# Reading a Binding Site One Substitution at a Time

Picture a single aspartate on a protein surface, its negative charge set among lysines. A binder that settles here has to answer charges of both signs, and a few steps away it must also cover a greasy patch. That aspartate belongs to our target, a DUF2501 domain-containing protein from *Sphingobium*. Our binder was a minibinder of 75 residues.

Target sequence: MFRPILATSLILLAAGAGTAQLPSIVGMGADNAAGVLGYCVKNRLVDATSANAVLDKLNKKPGVKGSGAFKSGETGIIHAGKKDISLDSLKGDAKGKMCSMVLKQSASLL

Starting binder sequence: QFLFFFSSPQELFEFLSELIERQLRKNGNKRLSDDDEADVRKLMSVFFDGNEELYREFARYFLERNGGRYPEIFQ

Structure prediction before any mutation:
């Protein structure tokens, strides 16, 4: 028998108990983001005007266009911590949704 | 140095929930299509790799959000 929601509050104090800092943290660098945005624009998976504005700024950052992460991003590879996501491997709406999220997060990298 | 794809676990949970729920609506709120299920499992594998606690937190979050429906997603 499940307990009512009233019982959960004491366990969720989280003051040093449930750490949210995880070793498998999802993230990407400005170089990979720029490559992936290029892939997303080329494949018409994001609004080109918005994406190119961000991409133009990312490409001005030193070391972005020359990196291996940029090149892998151009092929649709998102570096998400220890694992990668291949955008080519996504069959449904997830590909476009991932591109939209990359654009959103890339704007925060500026 | 880290760059988060999501700024918090809540943002990740909302992203995945919205994606799954949209895919479920496209399929009449019955179950994910085979292609959509494969995509969801791939994303969960990447985002929750090595973190069973966070995965269970997401499963609980999603099921509460959806009234206990679709538990098969989390086998």
């Amino acid at each position: 028998m499940f307990r009512p929601i009233l019982a959960t509050s004491l366990i969720l104090l989280a003051a040093g108990a449930g750490t949210a800092q995880l070793p498998s943290i999802v993230g990407m660098g400005a170089d990979n983001a720029a490559g992936v945005l290029g892939y997303c624009v080329k494949n018409r998976l994001v609004d080109a005007t918005s994406a190119n504005a961000v991409l133009d700024k990312l490409n001005k950052k030193p070391g972005v266009k020359g990196s291996g992460a940029f090149k892998s991003g151009e092929t649709g590879i998102i570096h998400a911590g220890k694992k990668d996501i291949s955008l080519d491997s996504l069959k449904g709406d997830a590909k476009g949704k991932m591109c939209s999220m990359v654009l959103k997060q890339s704007a925060s990298l500026l | 140095q880290f760059l988060f794809f999501f700024s918090s676990p809540q943002e990740l949970f909302e992203f995945l929930s919205e994606l799954i729920e949209r895919q479920l609506r496209k399929n009449g709120n019955k179950r994910l299509s085979d292609d959509d299920e494969a995509d969801v499992r791939k994303l969960m594998s990447v985002f929750f790799d090595g973190n069973e606690e966070l995965y269970r937190e997401f499963a609980r979050y999603f099921l509460e959000r959806n009234g206990g429906r679709y538990p098969e997603i989390f086998q």

The aspartate is the target's D93, and the lysines nearby are K83, K91 and K97. The greasy patch runs from the target's strand residues G27 and M28 to M98 and M101 on a helix. In the starting model, the binder laid its first strand along the target's G27 and M28, and turned helices 1 and 2 toward the charged region.

No laboratory data went into any of this: the structures, like the effects on binding, were computed, not measured. Each variant was compared with the incumbent, the best design so far.

## 1. E18Q

We began on the binder's helix 1, where E18 only grazed the target's K97. The substitution removed the negative charge and kept the size nearly the same. E18Q was predicted to make binding no different, so the incumbent stayed. The new Q18 held no lasting contact with the target. A likely reason is that E18 had so little hold on K97 that there was little to lose.

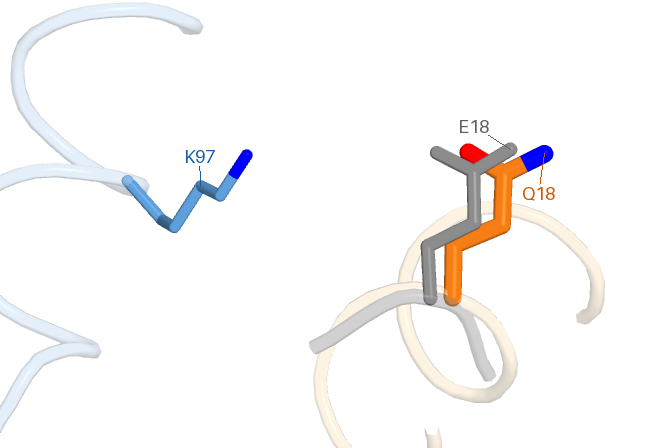
Close-up of E18Q, with the old side chain in gray, the new one in orange and the target's K97 in blue. The close-ups each come from a single predicted structure, whose polar contacts are dashed; only those that persist from model to model count as bonds in the text.

## 2. F4M+D39W

This variant carried two substitutions. F4, on the binder's first strand, brushed the target's V26, G27 and Q105. D39, on helix 2, lay against L90, K91 and A94, and its side chain hydrogen-bonded to the backbone of K91 and G92. Modeling suggested that, upon F4M+D39W, the binder lost much of its affinity for the target, and the incumbent stayed. The binder was now posed differently: W39 sat against the target's A53 and K57, and M4 held nothing steadily. Perhaps bulky, uncharged tryptophan could not replace a small acid beside K91, but the pair was tested together, so neither substitution can be blamed alone.

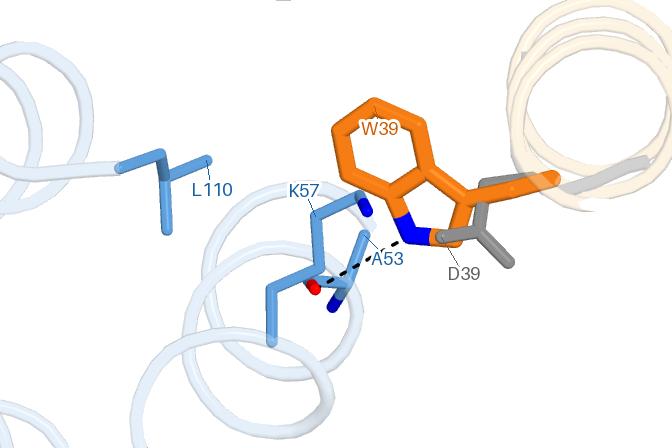
Close-up of D39W, with the old binder laid onto the new pose and the target's A53, K57 and L110 drawn.

## 3. F5E

F5 sat in a loop just after the binder's first strand, deep in the greasy patch. Its ring covered the target's V26, G27, M28, M98, M101 and V102, while its backbone hydrogen-bonded to Q105. We evaluated F5E, which put a negative charge there. This binder was predicted to bind far more weakly than the incumbent, which therefore remained. E5 merely skimmed the target's I25, G27 and Q105. The probable reason is that a charged side chain is poorly suited to surroundings rich in methionine and valine.

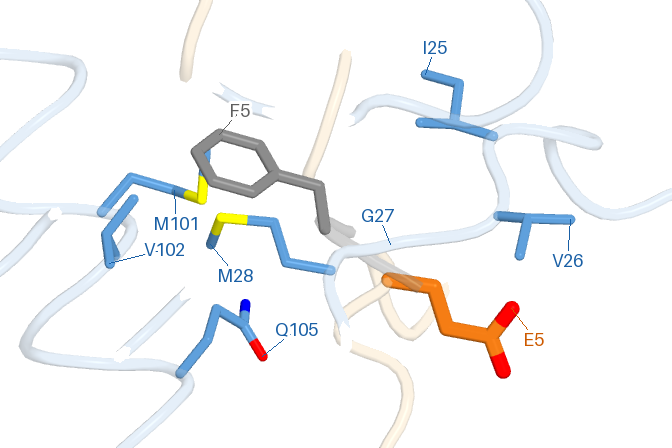
Close-up of F5E, with the target's I25, V26, G27, M28, M101, V102 and Q105 drawn.

## 4. L3S

Two positions earlier, on the same strand, L3 paired backbone to backbone with the target's G27 and M28, and its side chain rested on M28 and L109. Serine is smaller and polar. Where L3S was made, this binder's predicted affinity was preserved, and the incumbent stayed. S3 touched the target's M28 and G29 only lightly, while the neighboring F4 now leaned on Q105. These contacts don't really explain the result, since losing a greasy side chain might have been expected to cost something.

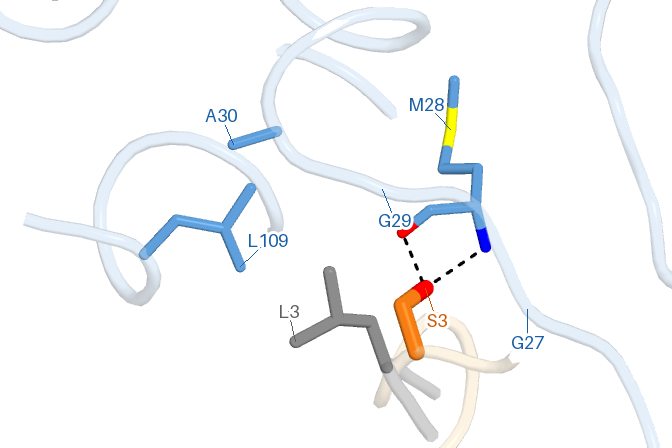
Close-up of L3S, with the target's G27, M28, G29, A30 and L109 drawn.

## 5. E18K

Back on helix 1, we reversed the charge at E18, which still only grazed the target's K97. E18K was predicted to make binding no different, so the incumbent stayed. K18 found no steady partner on the target. Two like charges would be expected to repel, but a long, flexible lysine at the edge of the interface could probably turn away from K97.

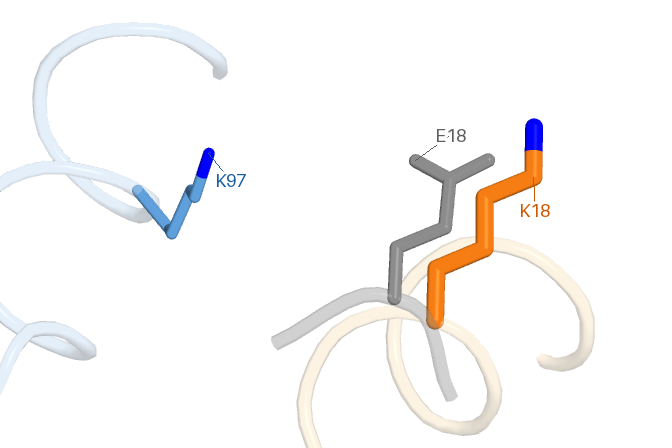
Close-up of E18K, with the target's K97 drawn.

## 6. D39A

Next came D39 on its own. In the incumbent it still lay against the target's L90, K91 and A94, with its side chain hydrogen-bonded to the backbone of K91 and G92. Alanine kept the small size but lost the acid. Modeling suggested that, upon D39A, the binder lost much of its affinity for the target, and the incumbent stayed. The model could not place this variant reliably, so we have no trustworthy new contacts to describe. The inference is that alanine could supply neither the hydrogen bonds nor the negative charge beside K91.

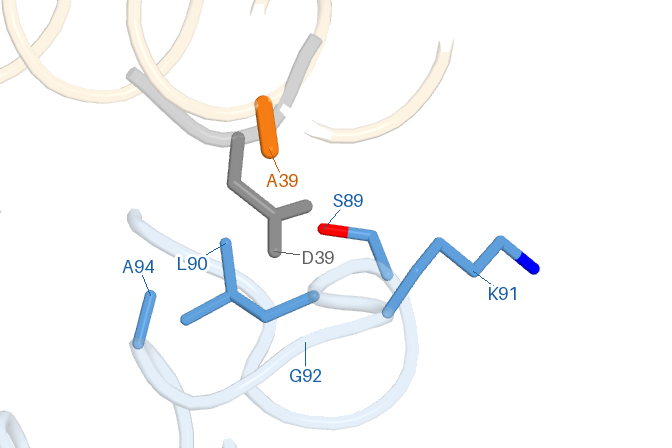
Close-up of D39A, with the variant laid onto the earlier design's pose and the target's S89, L90, K91, G92 and A94 drawn.

## 7. R22K+S45E

This variant paired a quiet swap with a new charge. R22, on helix 1, brushed the target's D93, and lysine would keep the positive charge. S45, on helix 2, hydrogen-bonded to the target's K83, and glutamate would add a negative one. We evaluated R22K+S45E, and this binder was predicted to bind more strongly than the incumbent. It became the new incumbent. E45 formed a salt bridge with K83, K22 still only brushed D93, and the binder's L19 now reached D93. Some packing by D39, K42 and D49 was lost. Opposite charges at E45 and K83 offer a plausible reason, though the two substitutions were never separated.

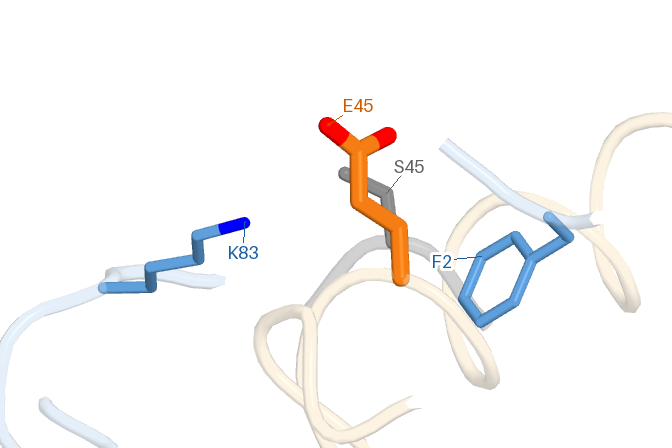
Close-up of S45E, with the target's F2 and K83 drawn.

## 8. L19K+F48R

Here two greasy residues became positively charged. L19, on helix 1, nestled against the target's D93, A94 and K97. F48, on helix 2, rested on the target's own F2. Where L19K+F48R was made, this binder's predicted affinity slipped badly, and the incumbent stayed. No dependable pose emerged, so the new contacts can't be read. Greasy packing was probably lost, and K19 would have brought a positive charge toward K97, but the pair leaves open which substitution did the harm.

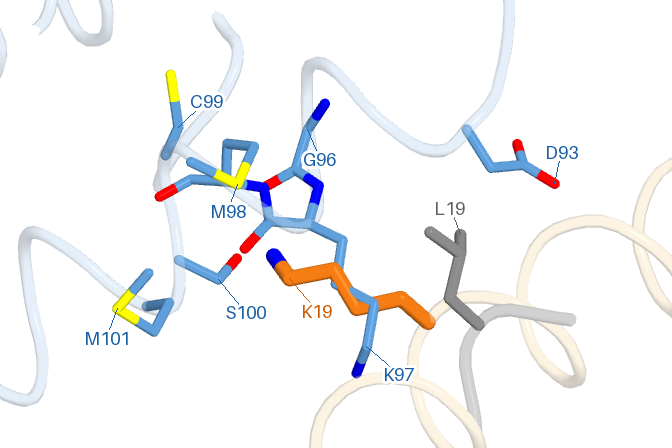
Close-up of L19K, with the variant laid onto the earlier design's pose and the target's D93, G96, K97, M98, C99, S100 and M101 drawn.

## 9. D39N

We returned to D39 with its closest neutral relative. The acid packed against the target's L90 and A94 and hydrogen-bonded through its side chain to the backbone of K91 and G92. Asparagine has nearly the same shape without the charge. D39N was predicted to make binding much weaker, and the incumbent stayed. N39 kept its packing and the hydrogen bond to K91's backbone, but lost the one to G92. Shape alone, then, did not seem to be enough; the negative charge near K91 probably mattered too.

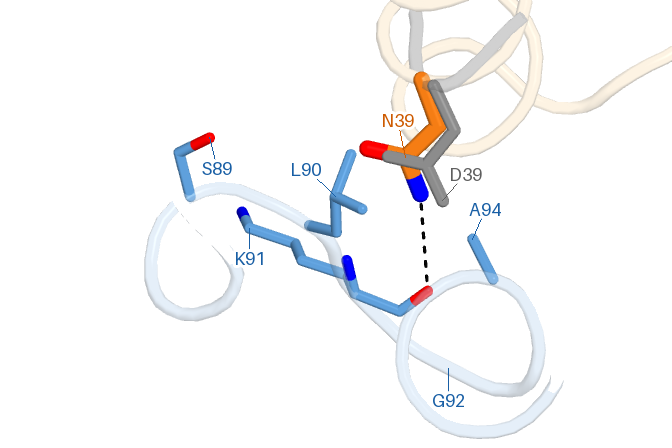
Close-up of D39N, with the target's S89, L90, K91, G92 and A94 drawn.

## 10. F15Y

F15, on helix 1, laid its ring over the target's K97, M98 and M101. Tyrosine keeps the ring and adds a hydroxyl. Modeling suggested that, upon F15Y, the binder lost much of its affinity for the target, and the incumbent stayed. Y15 still covered M98 and M101, and it even gained a side-chain hydrogen bond to the backbone of K97. Elsewhere, the binder's E18 lost a salt bridge with K97. The hydroxyl may have been a poor fit beside the methionines, and one added hydrogen bond did not make up for it.

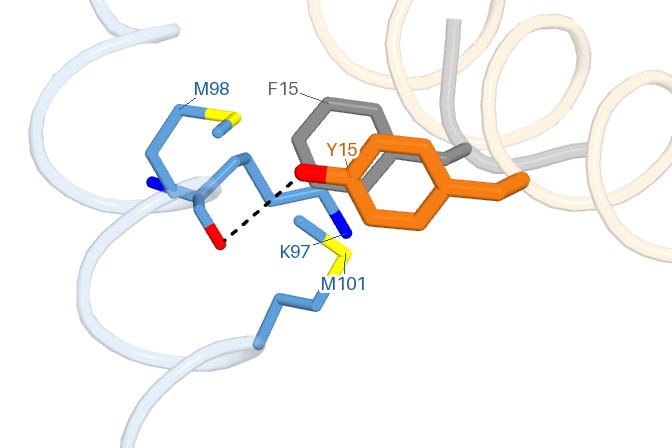
Close-up of F15Y, with the target's K97, M98 and M101 drawn.

## 11. F4L

F4 came up again, this time alone. In the incumbent, this strand residue rested on the target's S24. Leucine is smaller but still greasy. We evaluated F4L, and this binder was predicted to bind more strongly than the incumbent, so it was carried forward. L4 moved its packing to the target's I25, the binder's F2 settled on G27, and K22 formed a salt bridge with D93. A greasy leucine beside a greasy isoleucine is a sensible match, and probably part of the reason.

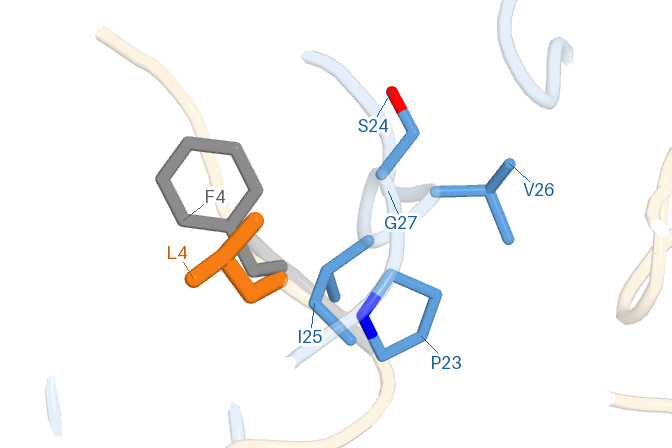
Close-up of F4L, with the target's P23, S24, I25, V26 and G27 drawn.

## 12. P9G

At the start of helix 1, P9 pressed against the target's L22 and P23. Glycine removes the side chain altogether. Where P9G was made, this binder's predicted affinity slipped, and the incumbent stayed. G9 scarcely met L22, and the binder's K22 lost its salt bridge with D93. The likeliest reason is that glycine had no side chain with which to cover L22 and P23.

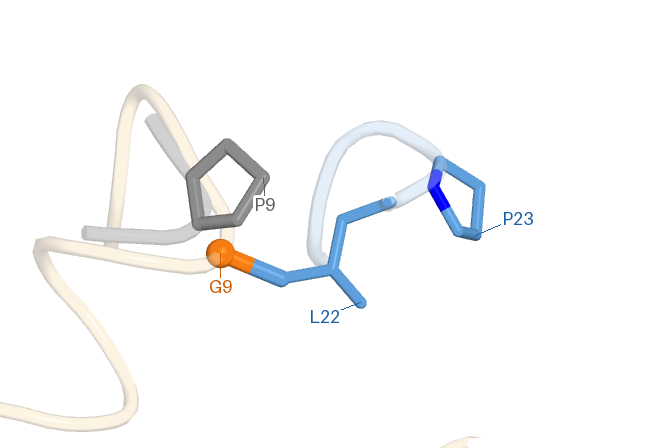
Close-up of P9G, with the target's L22 and P23 drawn.

## 13. Y55F

Y55, on the binder's helix 3, had no steady contact with the target, and the substitution removed only its hydroxyl. Y55F was predicted to make binding weaker, and the incumbent stayed. F55 touched nothing steadily either. The losses lay elsewhere: Q1 and F5 of the binder gave up backbone pairing with the target's A30 and V26, and the binder's F2 left G27. Nothing in the contacts shows how a change on helix 3 would lead to that.

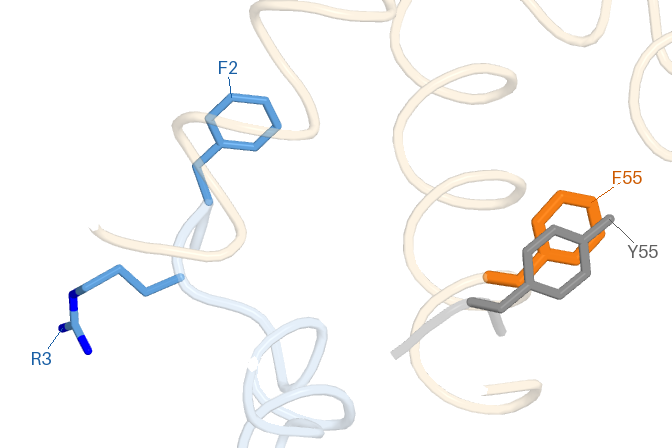
Close-up of Y55F, with the target's F2 and R3 drawn.

## 14. Q23H+L54V

Two more positions changed together. Q23, on helix 1, brushed the target's D93 and A94, and L54, on helix 3, packed against P23. Modeling suggested that, upon Q23H+L54V, the binder lost much of its affinity for the target, and the incumbent stayed. H23 now packed against D93, but the shorter V54 no longer held P23. That lost greasy contact may have contributed, though the pair can't tell us which substitution mattered more.

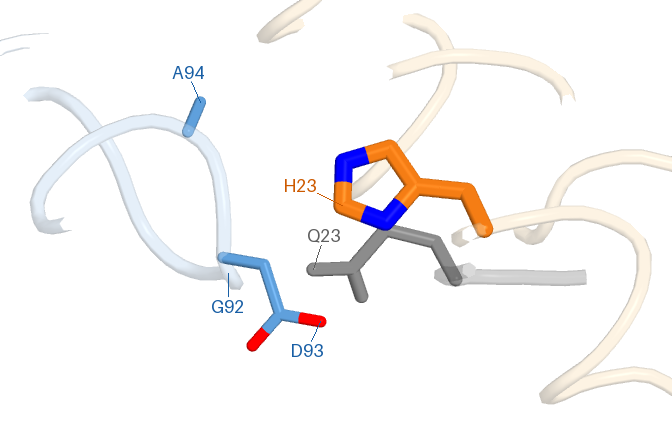
Close-up of Q23H, with the target's G92, D93 and A94 drawn.

## 15. E18D

By now the incumbent's E18 held a real salt bridge with the target's K97. Aspartate keeps the charge on a shorter side chain. We evaluated E18D, and this binder was predicted to bind about as strongly as the incumbent, which stayed. D18 only skimmed K97, presumably because it was too short to reach well. Even so, the weakened salt bridge appeared to cost little.

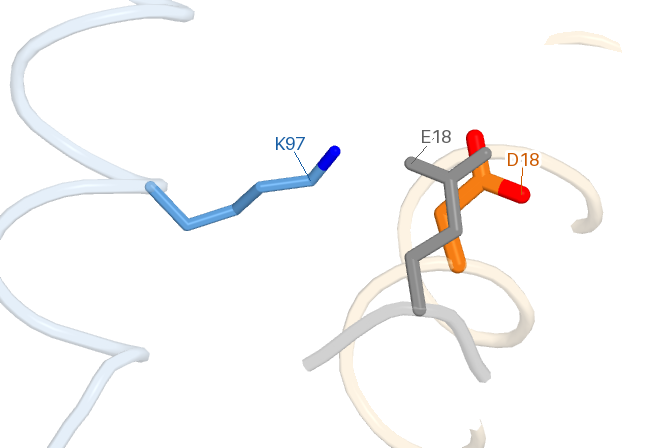
Close-up of E18D, with the target's K97 drawn.

## 16. V46F

V46, on helix 2, sat against the target's K83 and I85. Phenylalanine is greasy too, but much larger. Where V46F was made, this binder's predicted affinity climbed, and the variant became the new incumbent. F46 spread across the target's I25, A80, K83, D84 and I85. In exchange, E45 gave up its salt bridge with K83, and L43 let go of I85. The larger aromatic ring probably helped by covering more of the greasy surface around I25 and I85.

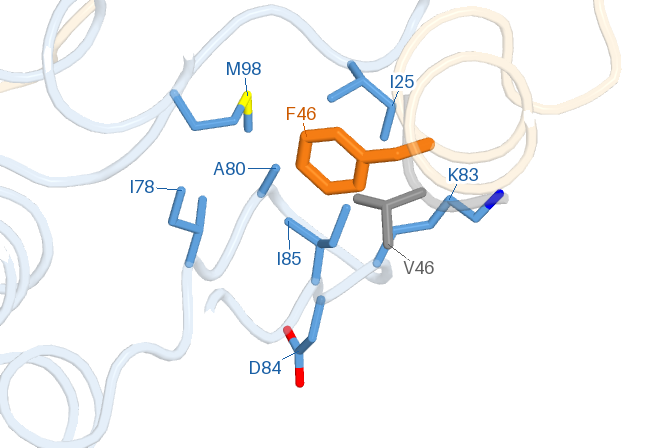
Close-up of V46F, with the target's I25, I78, A80, K83, D84, I85 and M98 drawn.

## 17. D39G

D39 was tested once more, still packed against the target's L90, K91 and A94 and bonded through its side chain to the backbone of K91 and G92. Glycine took the whole side chain away. D39G was predicted to make binding much weaker, and the incumbent stayed. The binder shifted in its pose, G39 barely met its old neighbors, and the binder's D36 hydrogen-bonded to the backbone of D93 instead. As with alanine, the likely reason is the loss of the acid that had engaged K91 and G92.

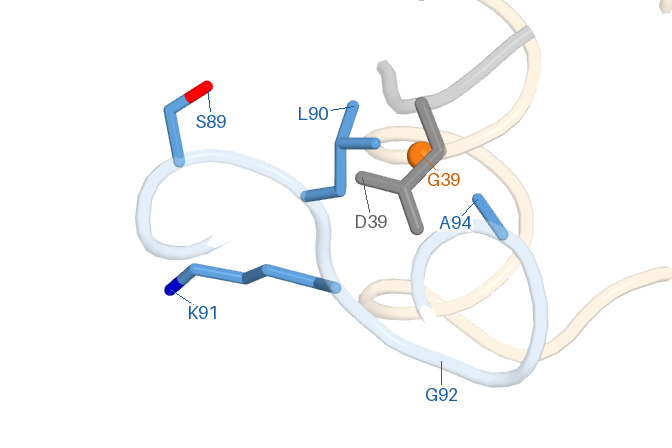
Close-up of D39G, with the target's S89, L90, K91, G92 and A94 drawn.

## 18. E37K

E37, also on helix 2, had no steady contact with the target. Lysine reversed its charge. Modeling suggested that, upon E37K, the binder retained its affinity for the target, and the incumbent stayed. K37 made no steady contact either, so a neutral result was unsurprising: the position seems to lie outside the working interface.

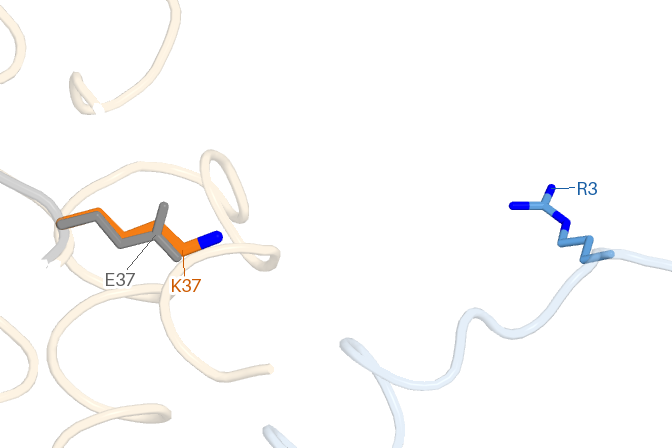
Close-up of E37K, with the target's R3 drawn.

## What this target wants from a binder

The overall best was the V46F variant, which also carried R22K, S45E and F4L. Its predicted affinity was far stronger than the starting design's.

Final binder sequence: QFLLFFSSPQELFEFLSELIEKQLRKNGNKRLSDDDEADVRKLMEFFFDGNEELYREFARYFLERNGGRYPEIFQ

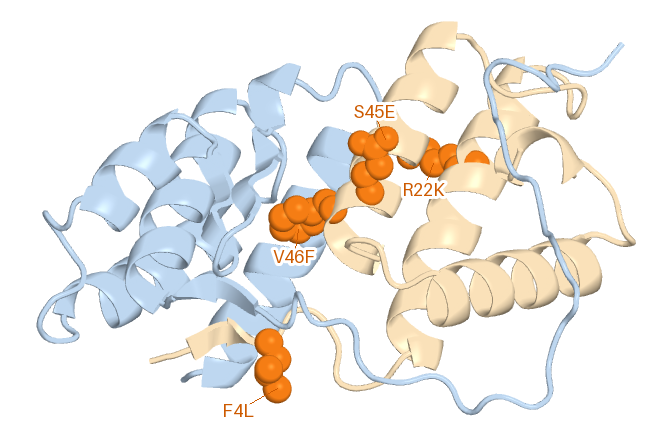
The whole final complex, with the target in pale blue, the binder in pale orange and the side chains that differ from the start as orange spheres.

The predictions favor an acid at binder position 39 above all. Alanine, asparagine and glycine were each much weaker there, and tryptophan failed in a pair. What aspartate offered was a small, negatively charged side chain bonded to the backbone of the target's K91 and G92.

On the greasy patch, they favor phenylalanine at 5 and 15. A charge at 5 should be avoided, and so should even tyrosine's hydroxyl at 15, close to the target's M98 and M101. Position 4 favored leucine over phenylalanine; methionine was never tested there alone. Position 46 rewarded a large aromatic that could spread over I25 and I85.

Near the target's L22 and P23, proline at 9 was preferred to glycine. Leucine at 54 looked useful, but that hint came from a pair. So did the case for keeping L19 and F48 greasy, and for matching charges with K22 and E45; E45's salt bridge was later lost in the V46F variant without spoiling the prediction.

Some positions seemed forgiving: 18 accepted every substitution tried, as did 3 and 37 with one each. Y55 is a caution in the other direction, because a residue with no steady contact with the target still appeared to matter.